# Mutating a minibinder against a lipoyl-binding domain

The target is a lipoyl-binding domain-containing protein from Chloroflexota.

Target sequence: MRGKQYQITVEDEREKRLRAAAGGGVAEGGEFNLKAPMPGLVVAIPVSEGQEIKKGQVLIILESMKMQNELKSPKDGIAERIRVKAGESVEQKQALLSVK

Starting binder: MTLEELKKEFKEFMKKYGKDYGKMSFYMYEKMEEFAKDNFPDAAEDIIESFEMMLQYAGYFPEQFEKMADSFLAYLEERLNQ

A model of the two together, with the target as the first chain:
């Protein structure tokens, strides 16, 4: 009869979704697709197509608003489908490369 | 909500919830959603989605979060000054 608490799920569901997005479903389950989180200039791509990648390895250096951000791989894998070059401007959400 | 208020809320969330990235990012997402809808009604969904992508990435490297968030906020500041 008592057995279950009334679940307050709205905030729990939102928090759980963000933890999943932040914590690992994509990186563990498969391919990591790196996309630009904001517009910027590609300063460097210190990896090559087909290169073996370790977790934490810098994939792209993106300059946005004069701040350089090192975009690192969240998983081990192989760099593939590098779609941009150093010196290229990119838009937010633009696909940059994958780590399979 | 103003950009200064958003920045202040982000600092408070980092202080209060910095040991729990999931909870910290959840509250920041809520505030970004509010801010984007208030200030960029035609682009809010795009901005919110991009911020969520940044939060997802930074969850793998939490030590980079503050710098990446600063970059994102500077980008939004530039858009406001358009």
């Amino acid at each position: 009869m008592r057995g279950k608490q009334y679940q307050i799920t709205v905030e729990d569901e939102r928090e759980k979704r963000l933890r999943a997005a932040a914590g690992g479903g994509v990186a563990e389950g498969g391919e990591f697709n790196l996309k630009a989180p904001m517009p910027g200039l590609v300063v460097a791509i210190p990896v090559s197509e087909g290169q073996e990648i370790k977790k934490g390895q810098v994939l792209i250096i993106l300059e946005s608003m004069k701040m350089q951000n090192e975009l690192k791989s969240p998983k081990d894998g192989i760099a593939e489908r590098i779609r941009v070059k150093a010196g290229e401007s990119v838009e937010q959400k633009q696909a940059l490369l994958s780590v399979k | 909500m103003t950009l200064e208020e958003l920045k202040k809320e982000f600092k408070e969330f980092m202080k209060k919830y910095g040991k729990d990235y999931g909870k910290m990012s959840f509250y920041m997402y809520e505030k970004m959603e509010e801010f984007a809808k208030d200030n960029f009604p035609d682009a809010a969904e795009d901005i919110i989605e991009s911020f969520e992508m940044m939060l997802q990435y930074a969850g793998y490297f939490p030590e980079q979060f503050e710098k990446m968030a600063d970059s994102f906020l500077a980008y939004l500041e530039e858009r406001l000054n358009q």

Every structure and every effect on binding described here comes from computation, not from experiment.

## 1. F26E/S50Q

The binder's F26 rests against target E11, R14 and E15, while its S50 grazes target P37, Q92 and K93. Would F26E/S50Q help or hurt the interaction?

Hurt, by prediction, so the starting design remains the incumbent, the best so far. No reliable bound arrangement emerges. A glutamate beside two target glutamates may be repelled, though S50Q could share the blame.

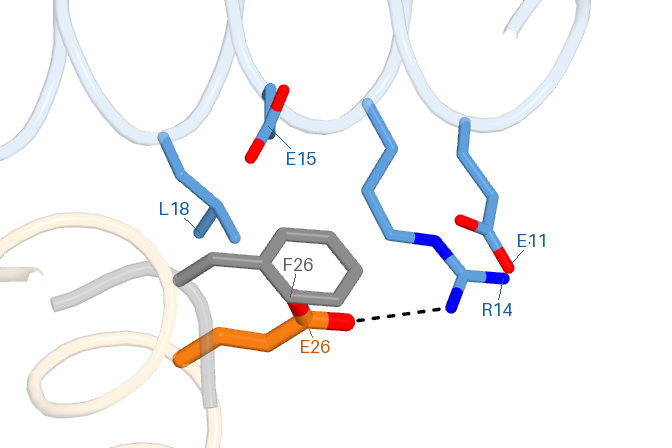
F26E near target E11, R14, E15 and L18, with the old side chain gray, the new one orange and target residues blue. In every panel, a dashed line is a polar contact in that particular model; the text goes by what most predictions agree on, which may be fewer bonds.

## 2. D20E/D46Q

Binder D20 forms a salt bridge with target R19 but lies near the like-charged E15; binder D46 pairs with target K93. Would D20E/D46Q compromise the binder's hold?

Unlikely; the predicted hold is about the same, and the incumbent stays. Both salt bridges disappear, but Q46 hydrogen-bonds to target Q92, which may compensate.

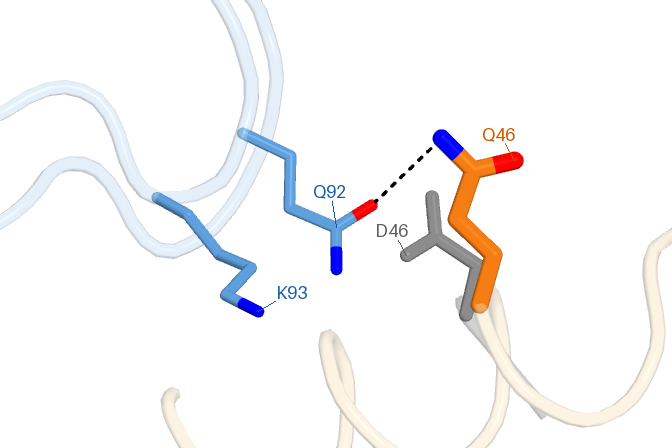
D46Q beside target Q92 and K93.

## 3. K23L/S71E

Binder K23 leans on target E15. Binder S71, in helix 4, touches target M38 and hydrogen-bonds to N69. Which word fits the binding of K23L/S71E, stronger or weaker?

Weaker, as modelled, and the variant cannot be placed with confidence. Glutamate may be too long and too charged for the methionine-lined site around binder position 71.

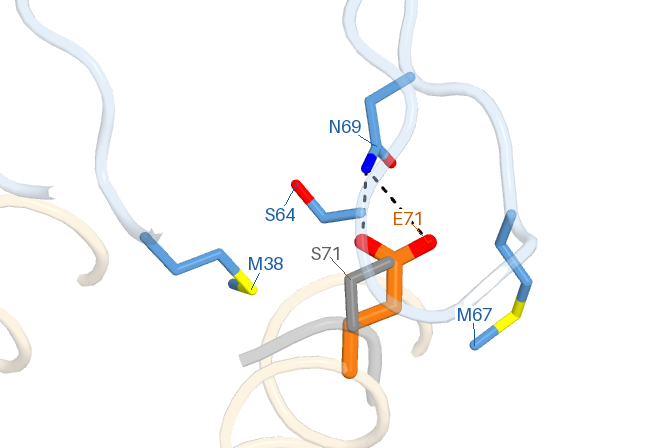
S71E among target M38, S64, M67 and N69.

## 4. D46E/E78F

Binder D46 pairs with target K93, and binder E78 lies against target M65. Is D46E/E78F worth synthesizing for tighter binding?

Probably not; computed binding looks unchanged, and neither mutation is kept. E46 trades the salt bridge for a hydrogen bond to target Q92, while F78 still meets M65. These look like even exchanges.

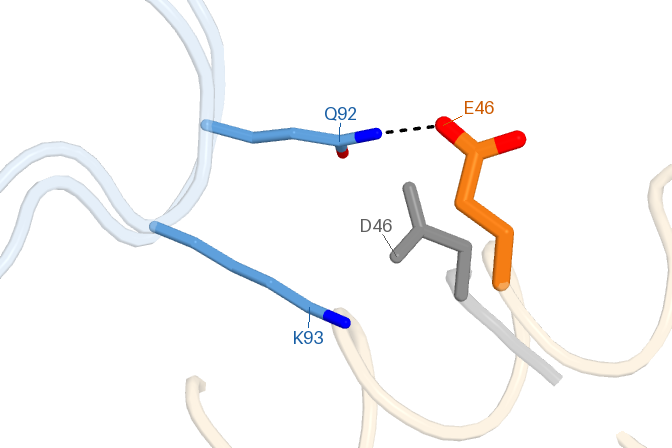
D46E beside target Q92 and K93.

## 5. D46E/E49G/F61Y

Binder D46 and E49 both pair with target K93, and the binder's loop residue F61 sits against target G56, K72, S73 and P74. Should D46E/E49G/F61Y go into affinity maturation?

No; it is predicted to undermine binding, and it yields no dependable complex. D46E was tolerated in variant 4, so suspicion falls on the other two. Glycine, in particular, removes a charge partner for K93 and tends to loosen helices.

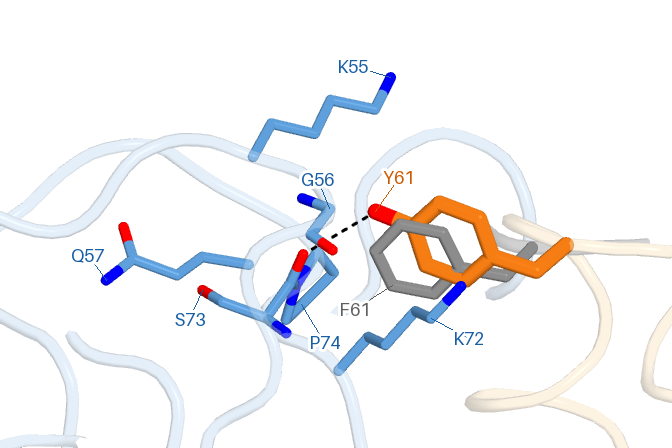
F61Y near target G56, K72, S73 and P74.

## 6. S71D/R79D

Binder S71 contacts target M38 and N69, whereas binder R79 only brushes target Q92. Would S71D/R79D help or hurt?

Hurt badly, the prediction says, leaving no trustworthy structure. As in variant 3, an acid at position 71 may be costly to bury, although the charge reversal at 79 could also matter.

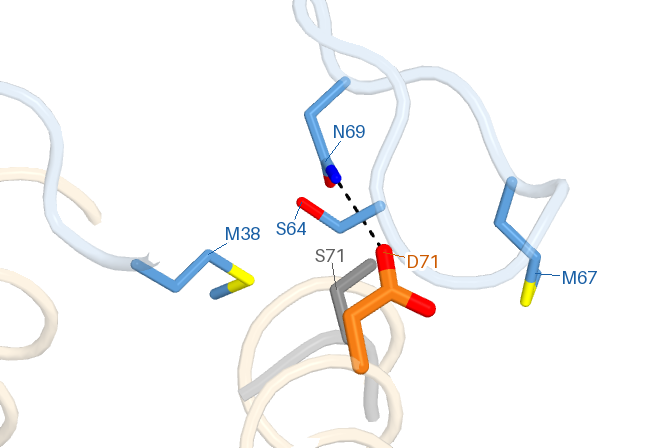
S71D among target M38, S64, M67 and N69.

## 7. G59A/Y60H

At the end of the binder's helix 3, G59 hardly reaches target A22, and Y60 lies on target G24 and P74. Is G59A/Y60H likely to loosen the binder's grip?

No; the grip is expected to tighten, and this variant becomes the incumbent. A59 now nestles against A22, and H60 retains P74. Alanine plausibly fills a small gap and steadies the helix, but its effect cannot be separated from the histidine's.

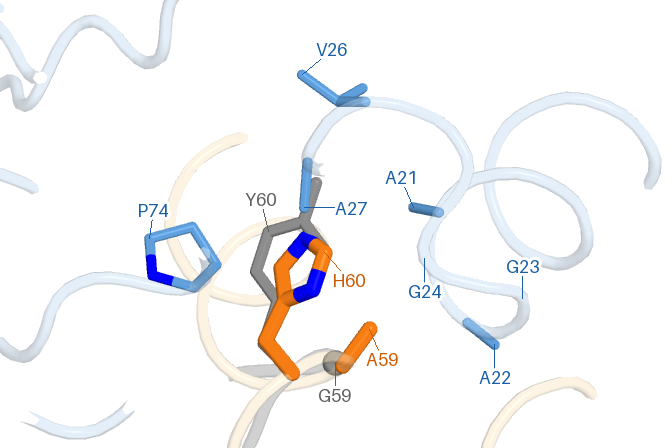
G59A/Y60H with target A21, A22, G24, V26 and P74.

## 8. E49Q/K67Y/F72L

Binder E49 pairs with target K93, binder K67 bonds to the backbone of target Q68, and binder F72 presses on target M38. Does E49Q/K67Y/F72L bind more strongly or more weakly?

More weakly, by computation. Y67 keeps the backbone bond and adds packing, but Q49 offers only a hydrogen bond to K93, and L72 scarcely reaches M38. Those losses may outweigh the tyrosine's gains.

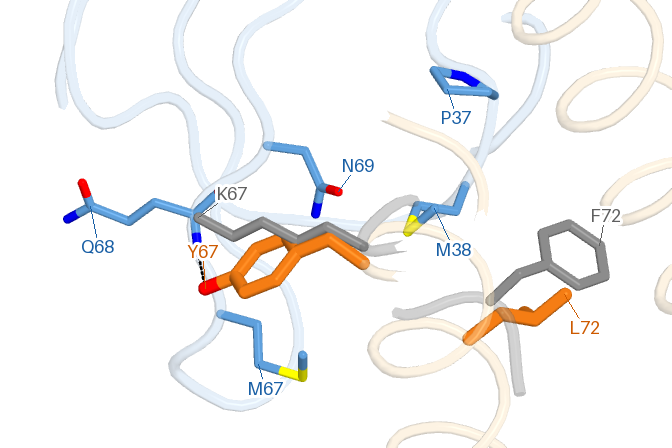
K67Y/F72L with target P37, M38, M67, Q68 and N69.

## 9. S25G/F72L

Binder S25 skims target L18, and binder F72 covers target M38. Would S25G/F72L be worth making for a tighter complex?

No, it is predicted to bind worse. G25 has no lasting contact, and L72 again falls almost out of reach of M38. The repetition suggests that phenylalanine's size matters, though F72L is never tested alone.

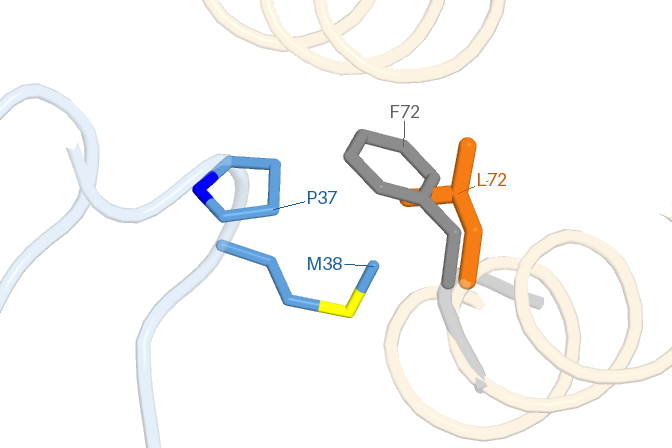
F72L beside target P37 and M38.

## 10. S71T/Y75W

Binder S71 and Y75 both touch target M38. The serine also hydrogen-bonds to target N69, while the tyrosine meets target P39 and bonds to Q92. Does S71T/Y75W belong in a maturation round?

Yes; it boosts modelled binding and becomes the incumbent. T71 keeps the N69 bond and adds target S64 and M67. W75 gives up the tyrosine's hydrogen bond but spreads over target M38, P39, M65 and Q92. Together, an extra methyl and a broader ring seem to cover this greasy patch more fully.

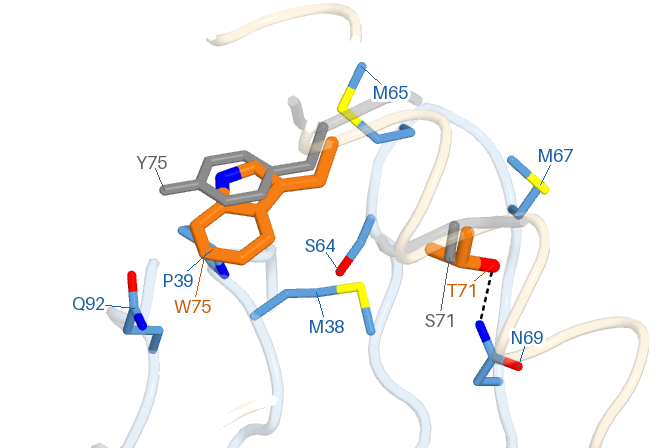
S71T/Y75W with target M38, P39, S64, M65, M67, N69 and Q92.

## 11. E49R/T71F

Binder E49 pairs with target K93, and binder T71 fits among target M38, S64, M67 and N69. Does E49R/T71F help the interaction or hurt it?

It hurts severely in the prediction, with no credible bound arrangement. Phenylalanine probably overfills the site, and its ring cannot replace the bond to N69. Arginine, meanwhile, would bring a positive charge toward K93.

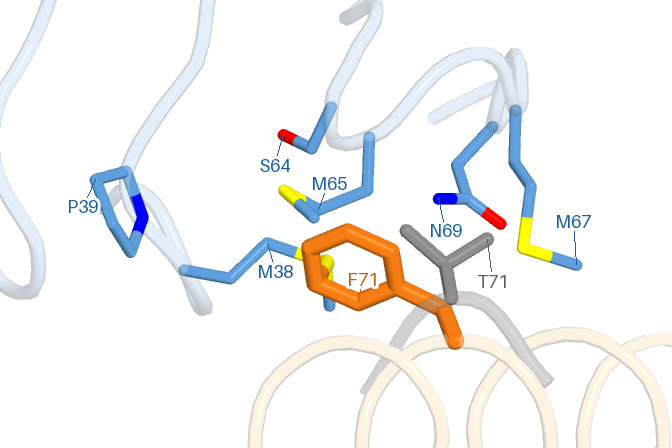
T71F among target M38, S64, M67 and N69.

## 12. Y29N/M68K

Binder Y29 only grazes target R17, and binder M68 lightly touches target P37, M38, N69 and L71. Would Y29N/M68K compromise the hold?

Yes, the expected loss is large, and the binder's placement becomes uncertain. Such light contacts do not explain it. Perhaps lysine buries a charge in nonpolar surroundings, or the old residues support the binder's own fold.

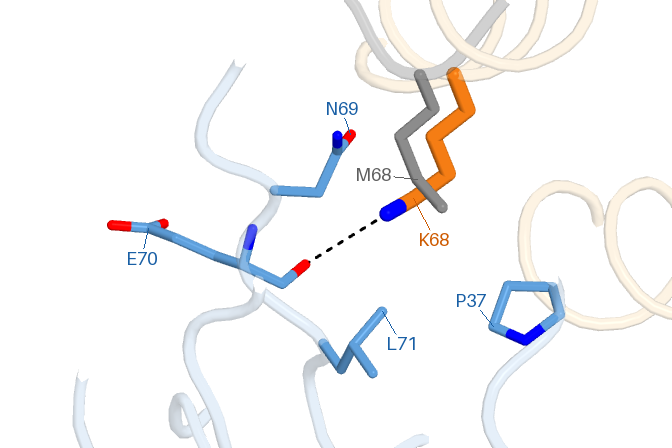
M68K near target P37, N69, E70 and L71.

## 13. E52I/Q56W/Y57L

Binder E52 brushes target R17, and binder Q56 rests on target A21. Binder Y57 lies on target L71 and hydrogen-bonds to the backbone of E70 and K72. Is binding stronger or weaker with E52I/Q56W/Y57L?

Weaker, as computed. Yet I52 finds target L18 and A21, W56 finds target A22, F32 and P74, and L57 shifts to target F32 and L34. This nonpolar contact may be too little to replace the tyrosine's hydrogen bonds.

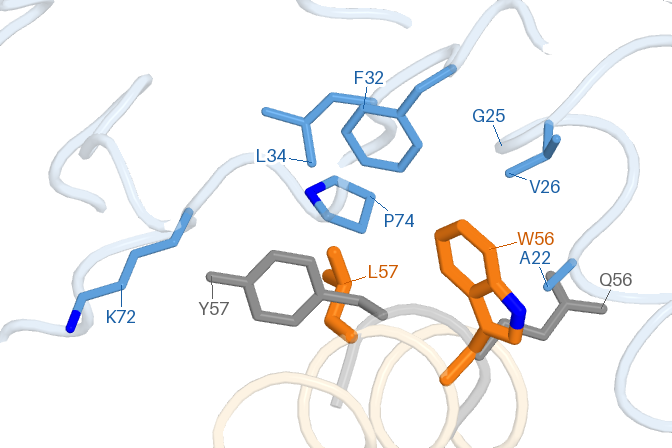
Q56W/Y57L with target A22, F32, L34, K72 and P74.

## 14. E30I/E33D/F61Y

Binder E30 pairs with target R14 close to E11, binder E33 has no steady partner, and binder F61 touches target G56 and K72 through P74. Is E30I/E33D/F61Y worth synthesizing to gain affinity?

No; predicted affinity falls. Y61 gains backbone bonds to target G56 and S73 but leaves P74. The R14 salt bridge is gone, and D33 sits near target E11, so poorer charge matching may contribute.

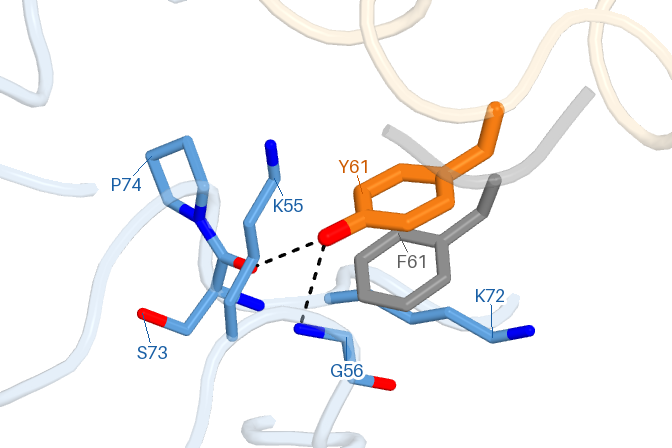
F61Y beside target K55, G56, K72, S73 and P74.

## 15. Y57W/F61H/E78R

Binder Y57 bonds to the target backbone at E70 and K72, binder F61 covers target G56 and K72 through P74, and binder E78 meets target M65. Should Y57W/F61H/E78R advance to affinity maturation?

No; modelled binding drops sharply. W57 retains target L71 without the backbone bonds, H61 holds only G56 and K72, and R78 stays on M65. The losses at 57 and 61 seem the likeliest causes.

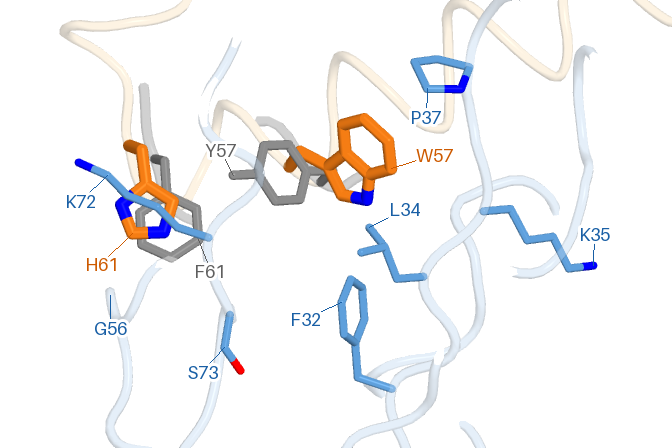
Y57W/F61H with target F32, L34, P37, G56, K72 and S73.

## 16. Y21F/F26M/F65L

In the incumbent, Y21 and F65 make no persistent target contact, while F26 lies on target R14 and L18. Would Y21F/F26M/F65L help or hurt?

Help, by prediction, and it takes over as incumbent. F21 settles on target A22, M26 meets target E15 and L18, and binder A59 gains target A21; L65 still has no steady partner. A closer fit along the target's helix is plausible, though no single mutation can claim it.

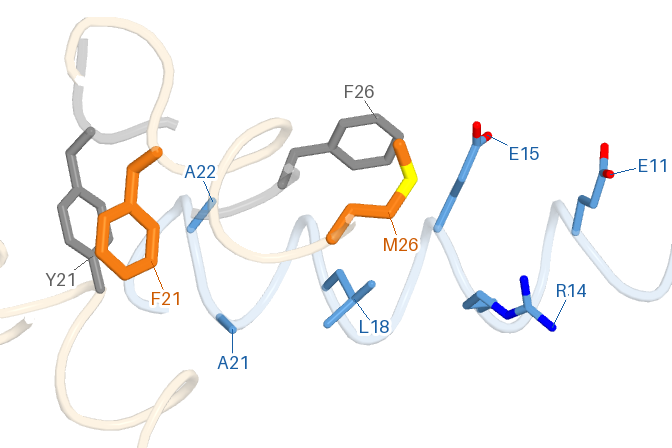
Y21F/F26M along target R14, E15, L18, A21 and A22.

## 17. I47L/Y57M

Binder I47 just reaches target Q92, and binder Y57 bonds to the target backbone on either side of L71. Is I47L/Y57M likely to weaken the hold?

Yes, greatly, according to the calculation. L47 grazes Q92 as before, and M57 lies on target P37 and L71 without the backbone bonds. Like leucine and tryptophan, methionine lacks tyrosine's hydroxyl, which may explain why every variant that replaces Y57 suffers.

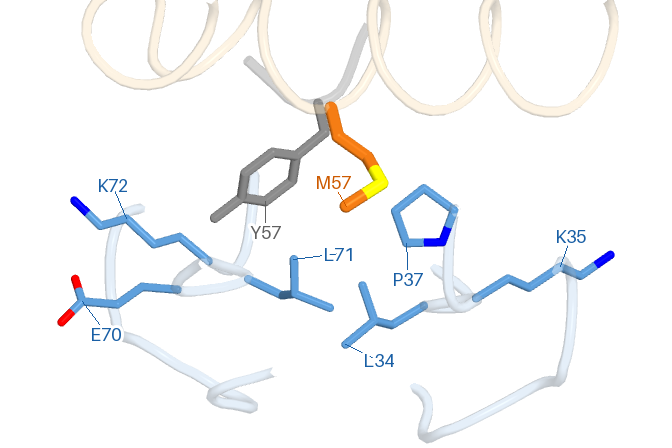
Y57M near target P37, E70, L71 and K72.

## 18. Y29H/M53T/K67S

Binder Y29 rests on target L18, binder M53 spans target K35 and K93, and binder K67 bonds to the backbone of target Q68. Which describes the binding of Y29H/M53T/K67S, stronger or weaker?

Far weaker, as predicted. H29 keeps L18, but T53 only skims the target and S67 loses the backbone bond. Binder D46 and S50 also lose their bonds to target Q92. The shorter side chains at 53 and 67 probably lack the necessary reach.

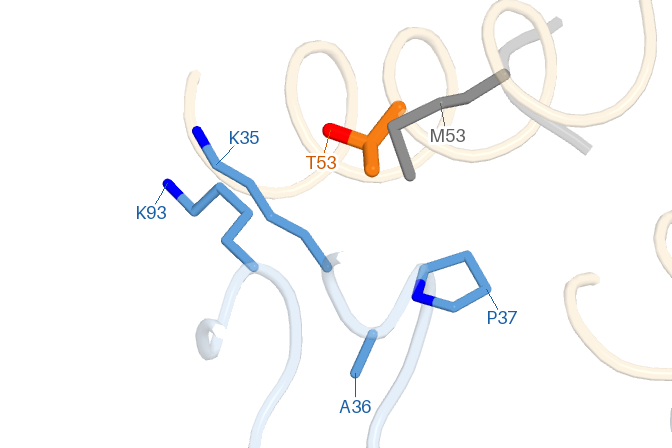
M53T near target K35, A36, P37 and K93.

## What the target asks of a binder

The best design is variant 16, which carries Y21F/F26M/G59A/Y60H/F65L/S71T/Y75W and is predicted to bind far better than the start.

Final binder: MTLEELKKEFKEFMKKYGKDFGKMSMYMYEKMEEFAKDNFPDAAEDIIESFEMMLQYAAHFPEQLEKMADTFLAWLEERLNQ

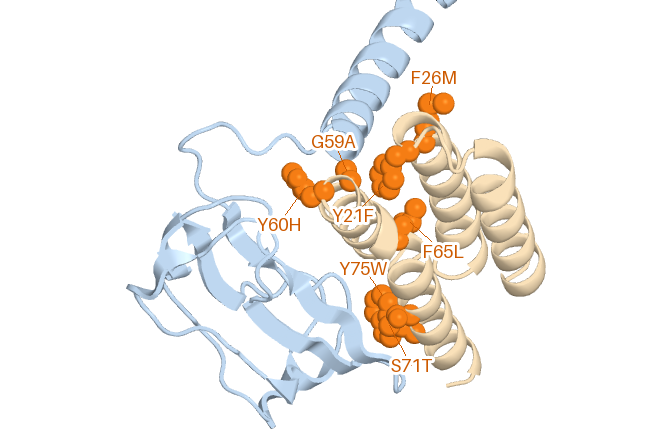
The final complex, with the target pale blue, the binder pale orange and side chains that differ from the start as orange spheres.

Because the mutations come in groups, preferences at single positions are inferences. Along the target's E70 to P74 stretch, the predictions favor a binder tyrosine at 57 for backbone hydrogen bonds and a phenylalanine at 61 for packing. Around target M38, they favor a small, neutral hydroxyl side chain at binder position 71 and broad aromatics at 72 and 75, as in T71, F72 and W75.

Against the target's helix and the loop after it, they favor the close fit of binder F21, M26, A59 and H60. The binder's long M53 and K67 supply reach, and its acids E30 and E49 meet target R14 and K93, respectively. Binder positions 20, 46 and 78 appear more forgiving.

The predictions argue against replacing binder Y57, putting an acid or a bulky ring at 71, introducing a lysine at 68, shortening 53 or 72, and removing the acid at 49. Extra packing does not appear to rescue a variant that gives up the Y57 hydrogen bonds or the E49 salt bridge.